User: The target is an SH3 domain-containing protein from a Candidatus Lokiarchaeota archaeon.

Target sequence: MKDKVKVIKSHHSEVLIPFQAEKGEIVSGKERPTQWEGWLYCKNKVGIYGWVPKTYVNPIKDSLEKYQFIRPYNSYEITISKGELVKIKEIESGWAVIENESRKIGWIPLDNLDIDE

Starting minibinder: QPERKASPGESYLVPDGLGVLEEDDFPDWDEVERLSEEFRREHPDEYYEFLLEHGFDEAAEAMRRWMAEQ

Modelled complex:
């Protein structure tokens, strides 16, 4: 109950190709000099380029630009409507992973959620 | 209202081996979208097959419809 929050602004996902990784998977990654603090620009082995929270990976010792996932990751953004109740799974650099009533999981901007309570 | 720059949903496919990129190339993010769209347009069958192989069913359906209109 107290883990659920209301969506105060709808979010429409345009994501068709998510960046996906399993725990232990190794990817190439770069920090970008952008406003995307806390995120790493990554490339996986199949040729998908996307963004990964730095807290999801550790750098590999003695390998520049290589990172290993310490947990599974899916960049999928979820479509959700104002007024829905969701459970926040975690928060990363202005985005939240949420679970909706249908048990689907995905990212939405933190600003779309009523988290001040 | 602050702008959101990092987005977990922004991902692009640019496969190796089609002459678009050399092995170990890591293009800047501002180029990767263009390269991905170029691949999609120049090699639509391979793009579509990739979507099917990796279970991106919504993307595959959208791609199939786009291909039928070309």
């Amino acid at each position: 109950m107290k883990d659920k929050v209301k969506v105060i602004k709808s979010h429409h996902s345009e994501v068709l190709i998510p960046f996906q990784a399993e725990k232990g998977e190794i990817v190439s990654g770069k920090e970008r000099p952008t406003q995307w603090e806390g995120w790493l620009y990554c490339k996986n082995k199949v040729g998908i380029y996307g963004w990964v929270p730095k807290t999801y990976v550790n750098p590999i010792k003695d390998s520049l630009e290589k990172y290993q996932f310490i947990r599974p990751y899916n960049s999928y953004e979820i479509t959700i409507s104002k007024g829905e109740l969701v459970k926040i799974k975690e928060i990363e650099s202005g985005w939240a992973v949420i679970e909706n009533e249908s048990r689907k999981i995905g990212w939405i901007p933190l600003d779309n959620l009523d988290i001040d309570e | 209202q602050p702008e959101r720059k990092a987005s977990p949903g922004e991902s692009y496919l640019v496969p190796d081996g089609l002459g678009v990129l050399e092995e170990d190339d890591f293009p800047d993010w501002d180029e990767v979208e263009r390269l991905s769209e170029e691949f999609r347009r120049e090699h639509p069958d391979e793009y579509y097959e990739f979507l099917l192989e990796h279970g991106f069913d919504e993307a595959a359906e959208a791609m199939r419809r786009w291909m039928a209109e070309q």

All structures and outcomes here are computed predictions, with no laboratory measurement behind them.

The first mutant is K5A/A6Q. Binder K5 lies against target W36 and hydrogen-bonds to it through the backbone, while binder A6 touches target W36 and W39. What happens?

Reply: Computed binding is about unchanged, so the starting design remains the current lead. A5 loses the hydrogen bond, and Q6 keeps only target W36. New backbone bonds to target K43 and R32 may compensate.

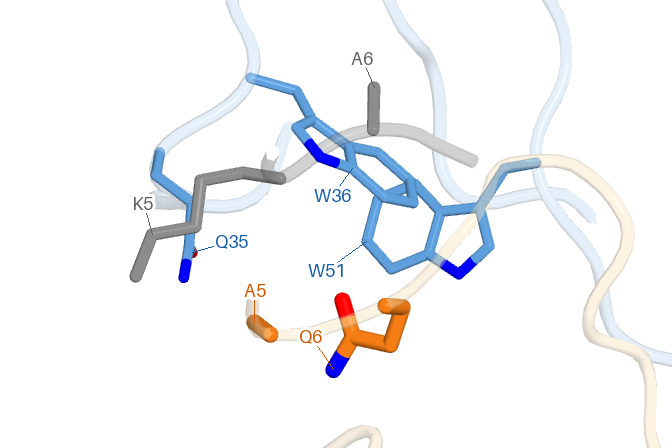
K5A/A6Q near target Q35, W36 and W51, with old side chains gray, new ones orange and target residues blue. Here and below, any dashes link polar atoms that lie close in one sampled model; the text goes by what most predictions agree on, which may be fewer bonds.

User: Next is A6E/E10R. Binder A6 also has a backbone bond to target W95, and binder E10 only grazes the target around W51.

Reply: This scores level with the current lead and is set aside. R10 forms a salt bridge with target E14, but E6 gives up target W39 and W95, so gain and loss may cancel.

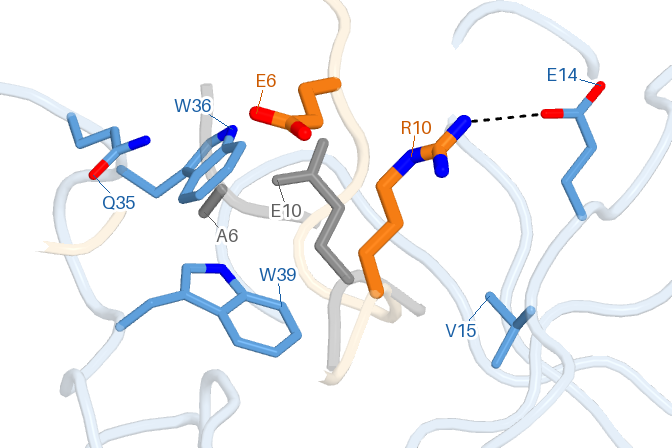
A6E/E10R with target E14, W36 and W39.

User: What about A6P/W29E? Besides A6 in the N-terminal loop, it replaces a tryptophan in the binder's first helix that touches target W36, Y41, Y49, G50 and W51.

Reply: It is predicted to bind better and becomes the current lead. P6 keeps alanine's contacts and adds target W51, plausibly because a rigid proline ring sits well against aromatic faces. E29 still touches target Y41 and W51 and forms a salt bridge with target R32. Either replacement could be responsible.

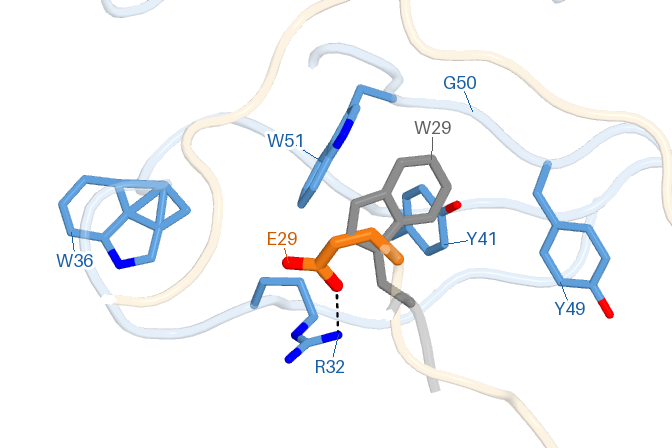
W29E among target R32, Y41, Y49 and W51.

User: In Y12F/F56R, binder Y12 pairs its backbone with target Y49, and binder F56 covers target I17, P18 and I48. How does it fare?

Reply: It ranks worse and is dropped. F12 preserves the strand pairing. R56 hydrogen-bonds to the target backbone at S13, V15 and L16 but leaves both isoleucines, so lost hydrophobic cover is the likelier cause.

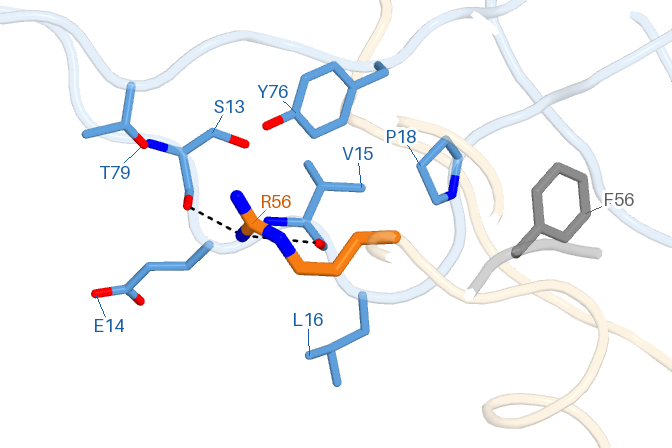
F56R near target S13, V15, L16 and P18.

User: And S11L/D28N? Binder S11 now hydrogen-bonds to the backbone of target I17, while binder D28 only brushes target R32 and Y41.

Reply: Computed binding goes down sharply. L11 reaches target Y49 but has no hydroxyl for the hydrogen bond, and binder Y12 loses its strand pairing. N28 stays peripheral, which suggests that serine matters for seating the strand.

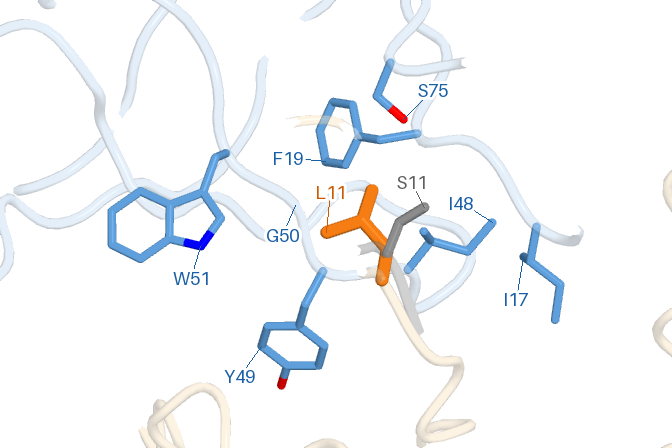
S11L with target I17, F19 and Y49.

User: K5L/F26P replaces binder K5, now scarcely touching target Q35, and binder F26, which spans target S28 to K30, Y41 to K43, and Y49.

Reply: The calculation disfavors it. L5 gains target W36, but P26 retains only target K30. Proline probably lacks the reach to cover this broad surface.

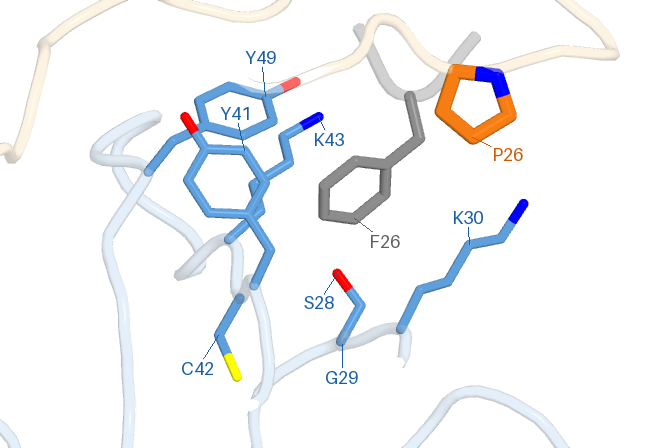
F26P beside target K30, Y41, K43 and Y49.

User: What does R4V/V14K do? Binder R4 skims target Q35 and W51. Binder V14 pairs its backbone with target G47 and leans on target Y49.

Reply: It scores far below the current lead, and the prediction settles on no reliable arrangement, leaving no new contacts to interpret. Valine suits a β-strand, so its loss is the more plausible culprit, though that is not isolated.

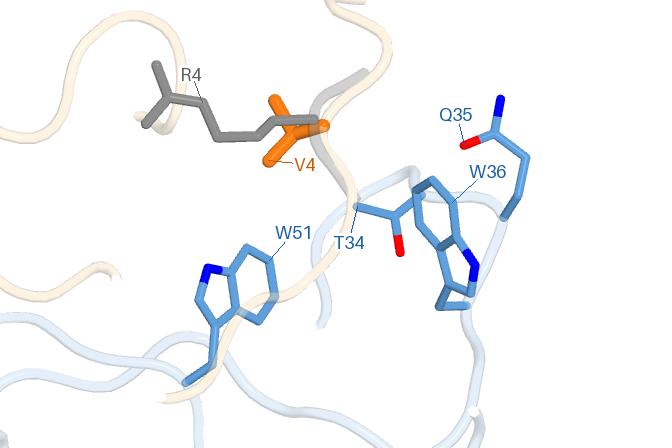
R4V near target T34, Q35, W36 and W51.

User: Now P6E/F56Y. Binder P6 nestles against target W36, W39 and W51, and binder F56 against target I17, P18 and I48.

Reply: This is predicted to bind much worse. E6 keeps only target W51, and Y56 only target I17. Both hydrophobic patches thin out. Glutamate was tolerated in place of A6 earlier, so the cost may reflect losing proline's fit, adding a hydroxyl at 56, or both.

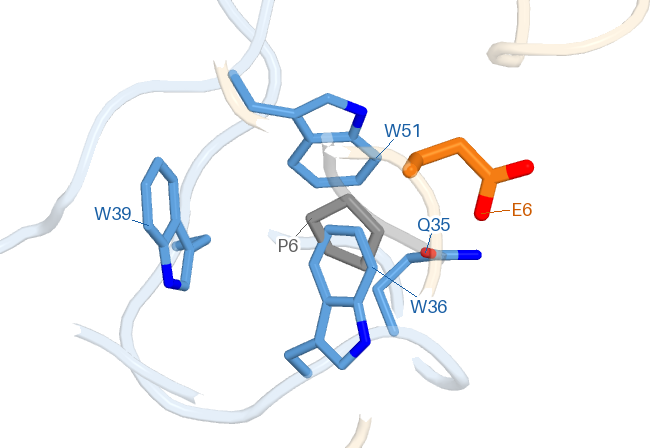
P6E with target W36, W39 and W51.

User: How about P8D/L13P? Binder P8 sits among target W39, S75, W95 and W107, and binder L13 rests on target G47.

Reply: It ranks far worse, and the binder adopts a different pose. D8 hydrogen-bonds to target S75 but leaves the tryptophans and approaches the like charge of target E77. P13 makes no lasting contact, and proline may also distort the strand.

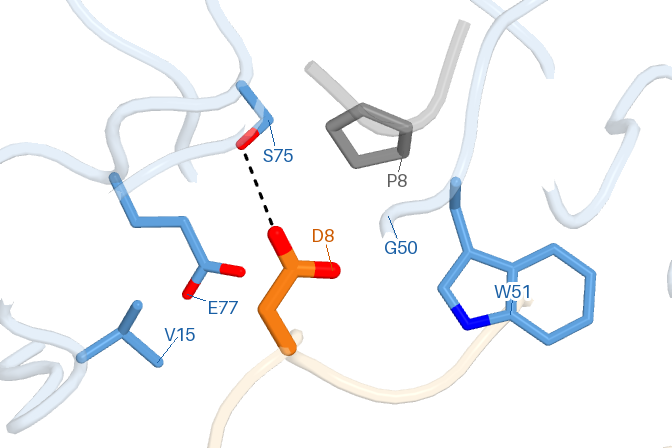
P8D near target W51, S75 and E77.

User: In E3D/F26H, binder E3 has a backbone bond to target Q35, and binder F26 again covers the surface around target K30 and Y41.

Reply: The calculation shows no real preference, so the current lead stays. D3 touches target T34. H26 holds target K30, Y41 and Y49, apparently enough of the patch where proline kept too little.

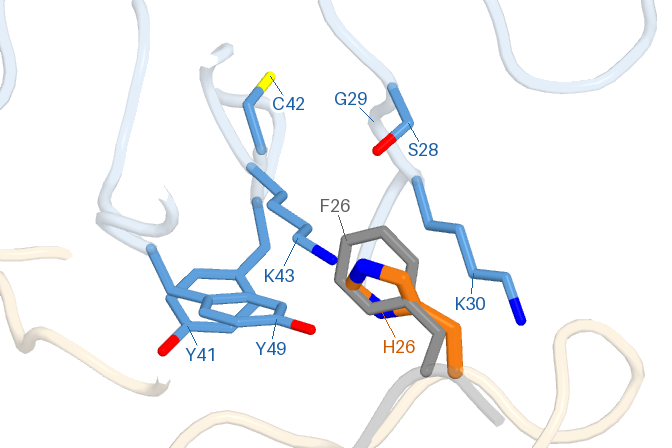
F26H beside target K30, Y41 and Y49.

User: L13T/V14S replaces two binder strand residues, which together contact target G47 and Y49. What follows?

Reply: Computed binding falls steeply, and the binder's placement becomes too uncertain to read contacts from. As with V14K, the result suggests that this strand needs its hydrophobic side chains as well as its backbone bonds.

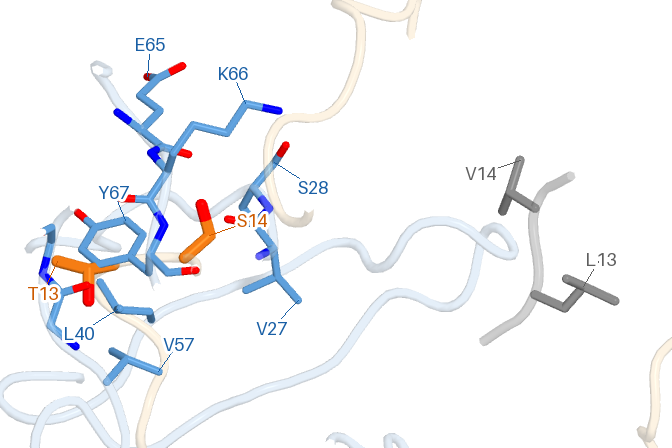
L13T/V14S laid onto the earlier design's pose, with target V27, L40, V57 and Y67 drawn.

User: Next, E10R/A62R. Binder E10 is at the fringe of target Y49 to W51 and E77. Binder A62, in the third helix, just reaches target L16.

Reply: This mutant scores above the current lead and takes its place. R62 lies along target L16 and forms a salt bridge with target E14, a good use of arginine's long stem and charged tip. R10 remains marginal, so R62 probably contributes more, though neither appears alone. Binder E29 also trades its salt bridge for a hydrogen bond to target W51.

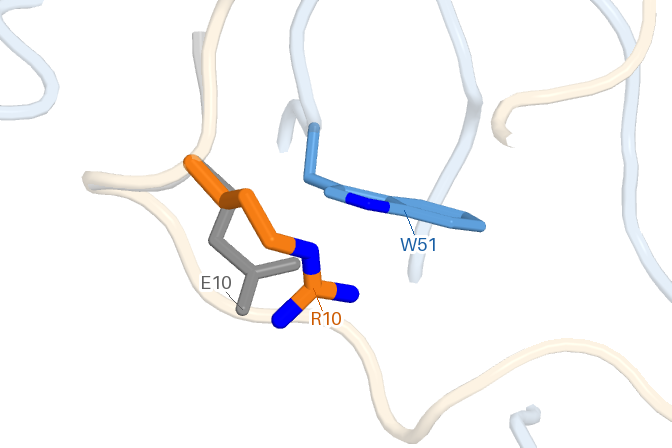
E10R next to target W51.

User: What of P6D/E29L? Binder P6 touches target W36, W39 and W51, and binder E29 contacts target Y41 and W51.

Reply: It is strongly disfavored by the calculation. D6 shifts toward target T34 and Q35, keeping only W51 of those tryptophans. L29 retains both neighbors but cannot make the hydrogen bond. Both losses may count.

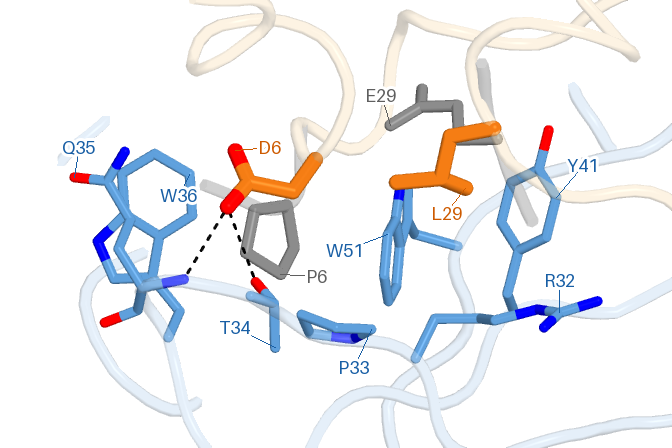
P6D/E29L with target T34, Q35, Y41 and W51.

User: And S7R/S36Q? Binder S7 hydrogen-bonds to target E77 and touches target W95, whereas binder S36 has no persistent target contact.

Reply: It ranks about the same and is not kept. R7 forms a salt bridge with target E77, and Q36 stays clear of the target. Binder P6 loses its backbone bond to target W95, perhaps offsetting the new charge pair.

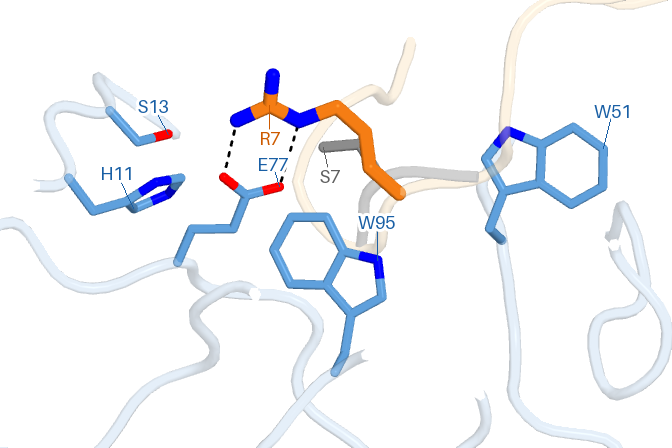
S7R with target E77 and W95.

User: E3S/S11R replaces binder E3, now in a salt bridge with target R32, and binder S11, bonded to the backbone of target I17.

Reply: The result scores well below the current lead, a large drop. S3 loses the salt bridge. R11 keeps the hydrogen bond and adds contacts from target V15 to F19, yet binder E29 and V32 each lose an interaction. Given S11L, bulk at 11 may unseat the binder, though E3S could contribute.

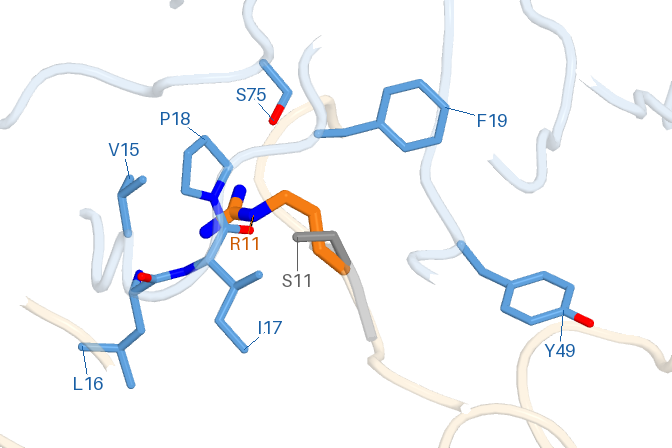
S11R among target V15, I17, P18 and F19.

User: What about F26I/F50Y? Binder F26 lies across the patch around target K30, Y41 and Y49, and binder F50, in the second helix, touches target V46.

Reply: Computed binding goes up, making this the current lead. I26 still covers target S28 to K30, Y41 and K43, so an aromatic ring seems unnecessary. Y50 keeps target V46 and hydrogen-bonds to its backbone. That added bond is a plausible gain, but the two effects cannot be separated.

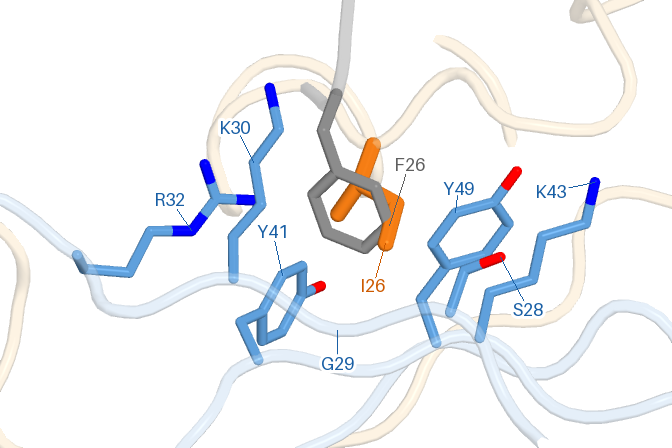
F26I beside target S28, K30, Y41 and K43.

User: In S7R/V32S, binder S7 contacts target E77 and W95, and binder V32 sits against target Y41 and Y49.

Reply: It is predicted to bind about equally well, so the current lead stands. R7 again gains the salt bridge to target E77 while binder P6 loses its backbone bond. S32 hydrogen-bonds to target Y41 and still touches target Y49, apparently an even exchange.

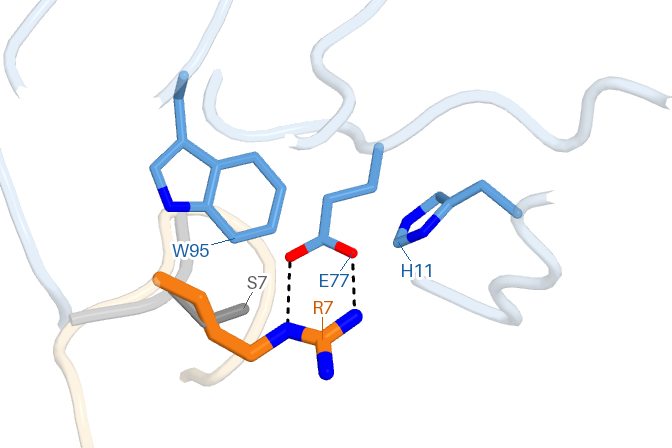
S7R with target H11, E77 and W95.

User: Which design is best overall, and what does this target want?

Reply: The best carries A6P/E10R/F26I/W29E/F50Y/A62R and ranks far better than the start, with a confidently predicted interface.

Final sequence: QPERKPSPGRSYLVPDGLGVLEEDDIPDEDEVERLSEEFRREHPDEYYEYLLEHGFDEAAERMRRWMAEQ

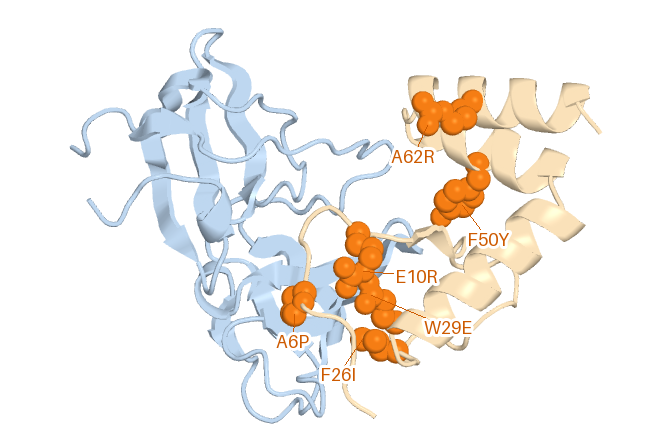
The final complex, with the target pale blue, the binder pale orange and side chains that differ from the start as orange spheres.

The predictions favor prolines at binder positions 6 and 8, set against target W36, W39, W51, W95 and W107. They favor a small serine at binder 11, followed by a strand that pairs with target G47 and Y49 and has hydrophobic residues at 13 and 14. Binder 26 needs enough side chain to cover target K30 and Y41, and binder 56 does best as phenylalanine over target I17, P18 and I48.

Favored polar groups have specific partners: binder E29 with target W51, binder Y50 with the backbone of target V46, and binder R62 with target E14. Binder positions 7 and 32 appear more tolerant.

Since replacements come in pairs, individual roles remain inferences. The calculation argues against acids in place of the two prolines, bulk at binder 11, polar residues or proline at 13 and 14, proline at 26, and more polar side chains at 56.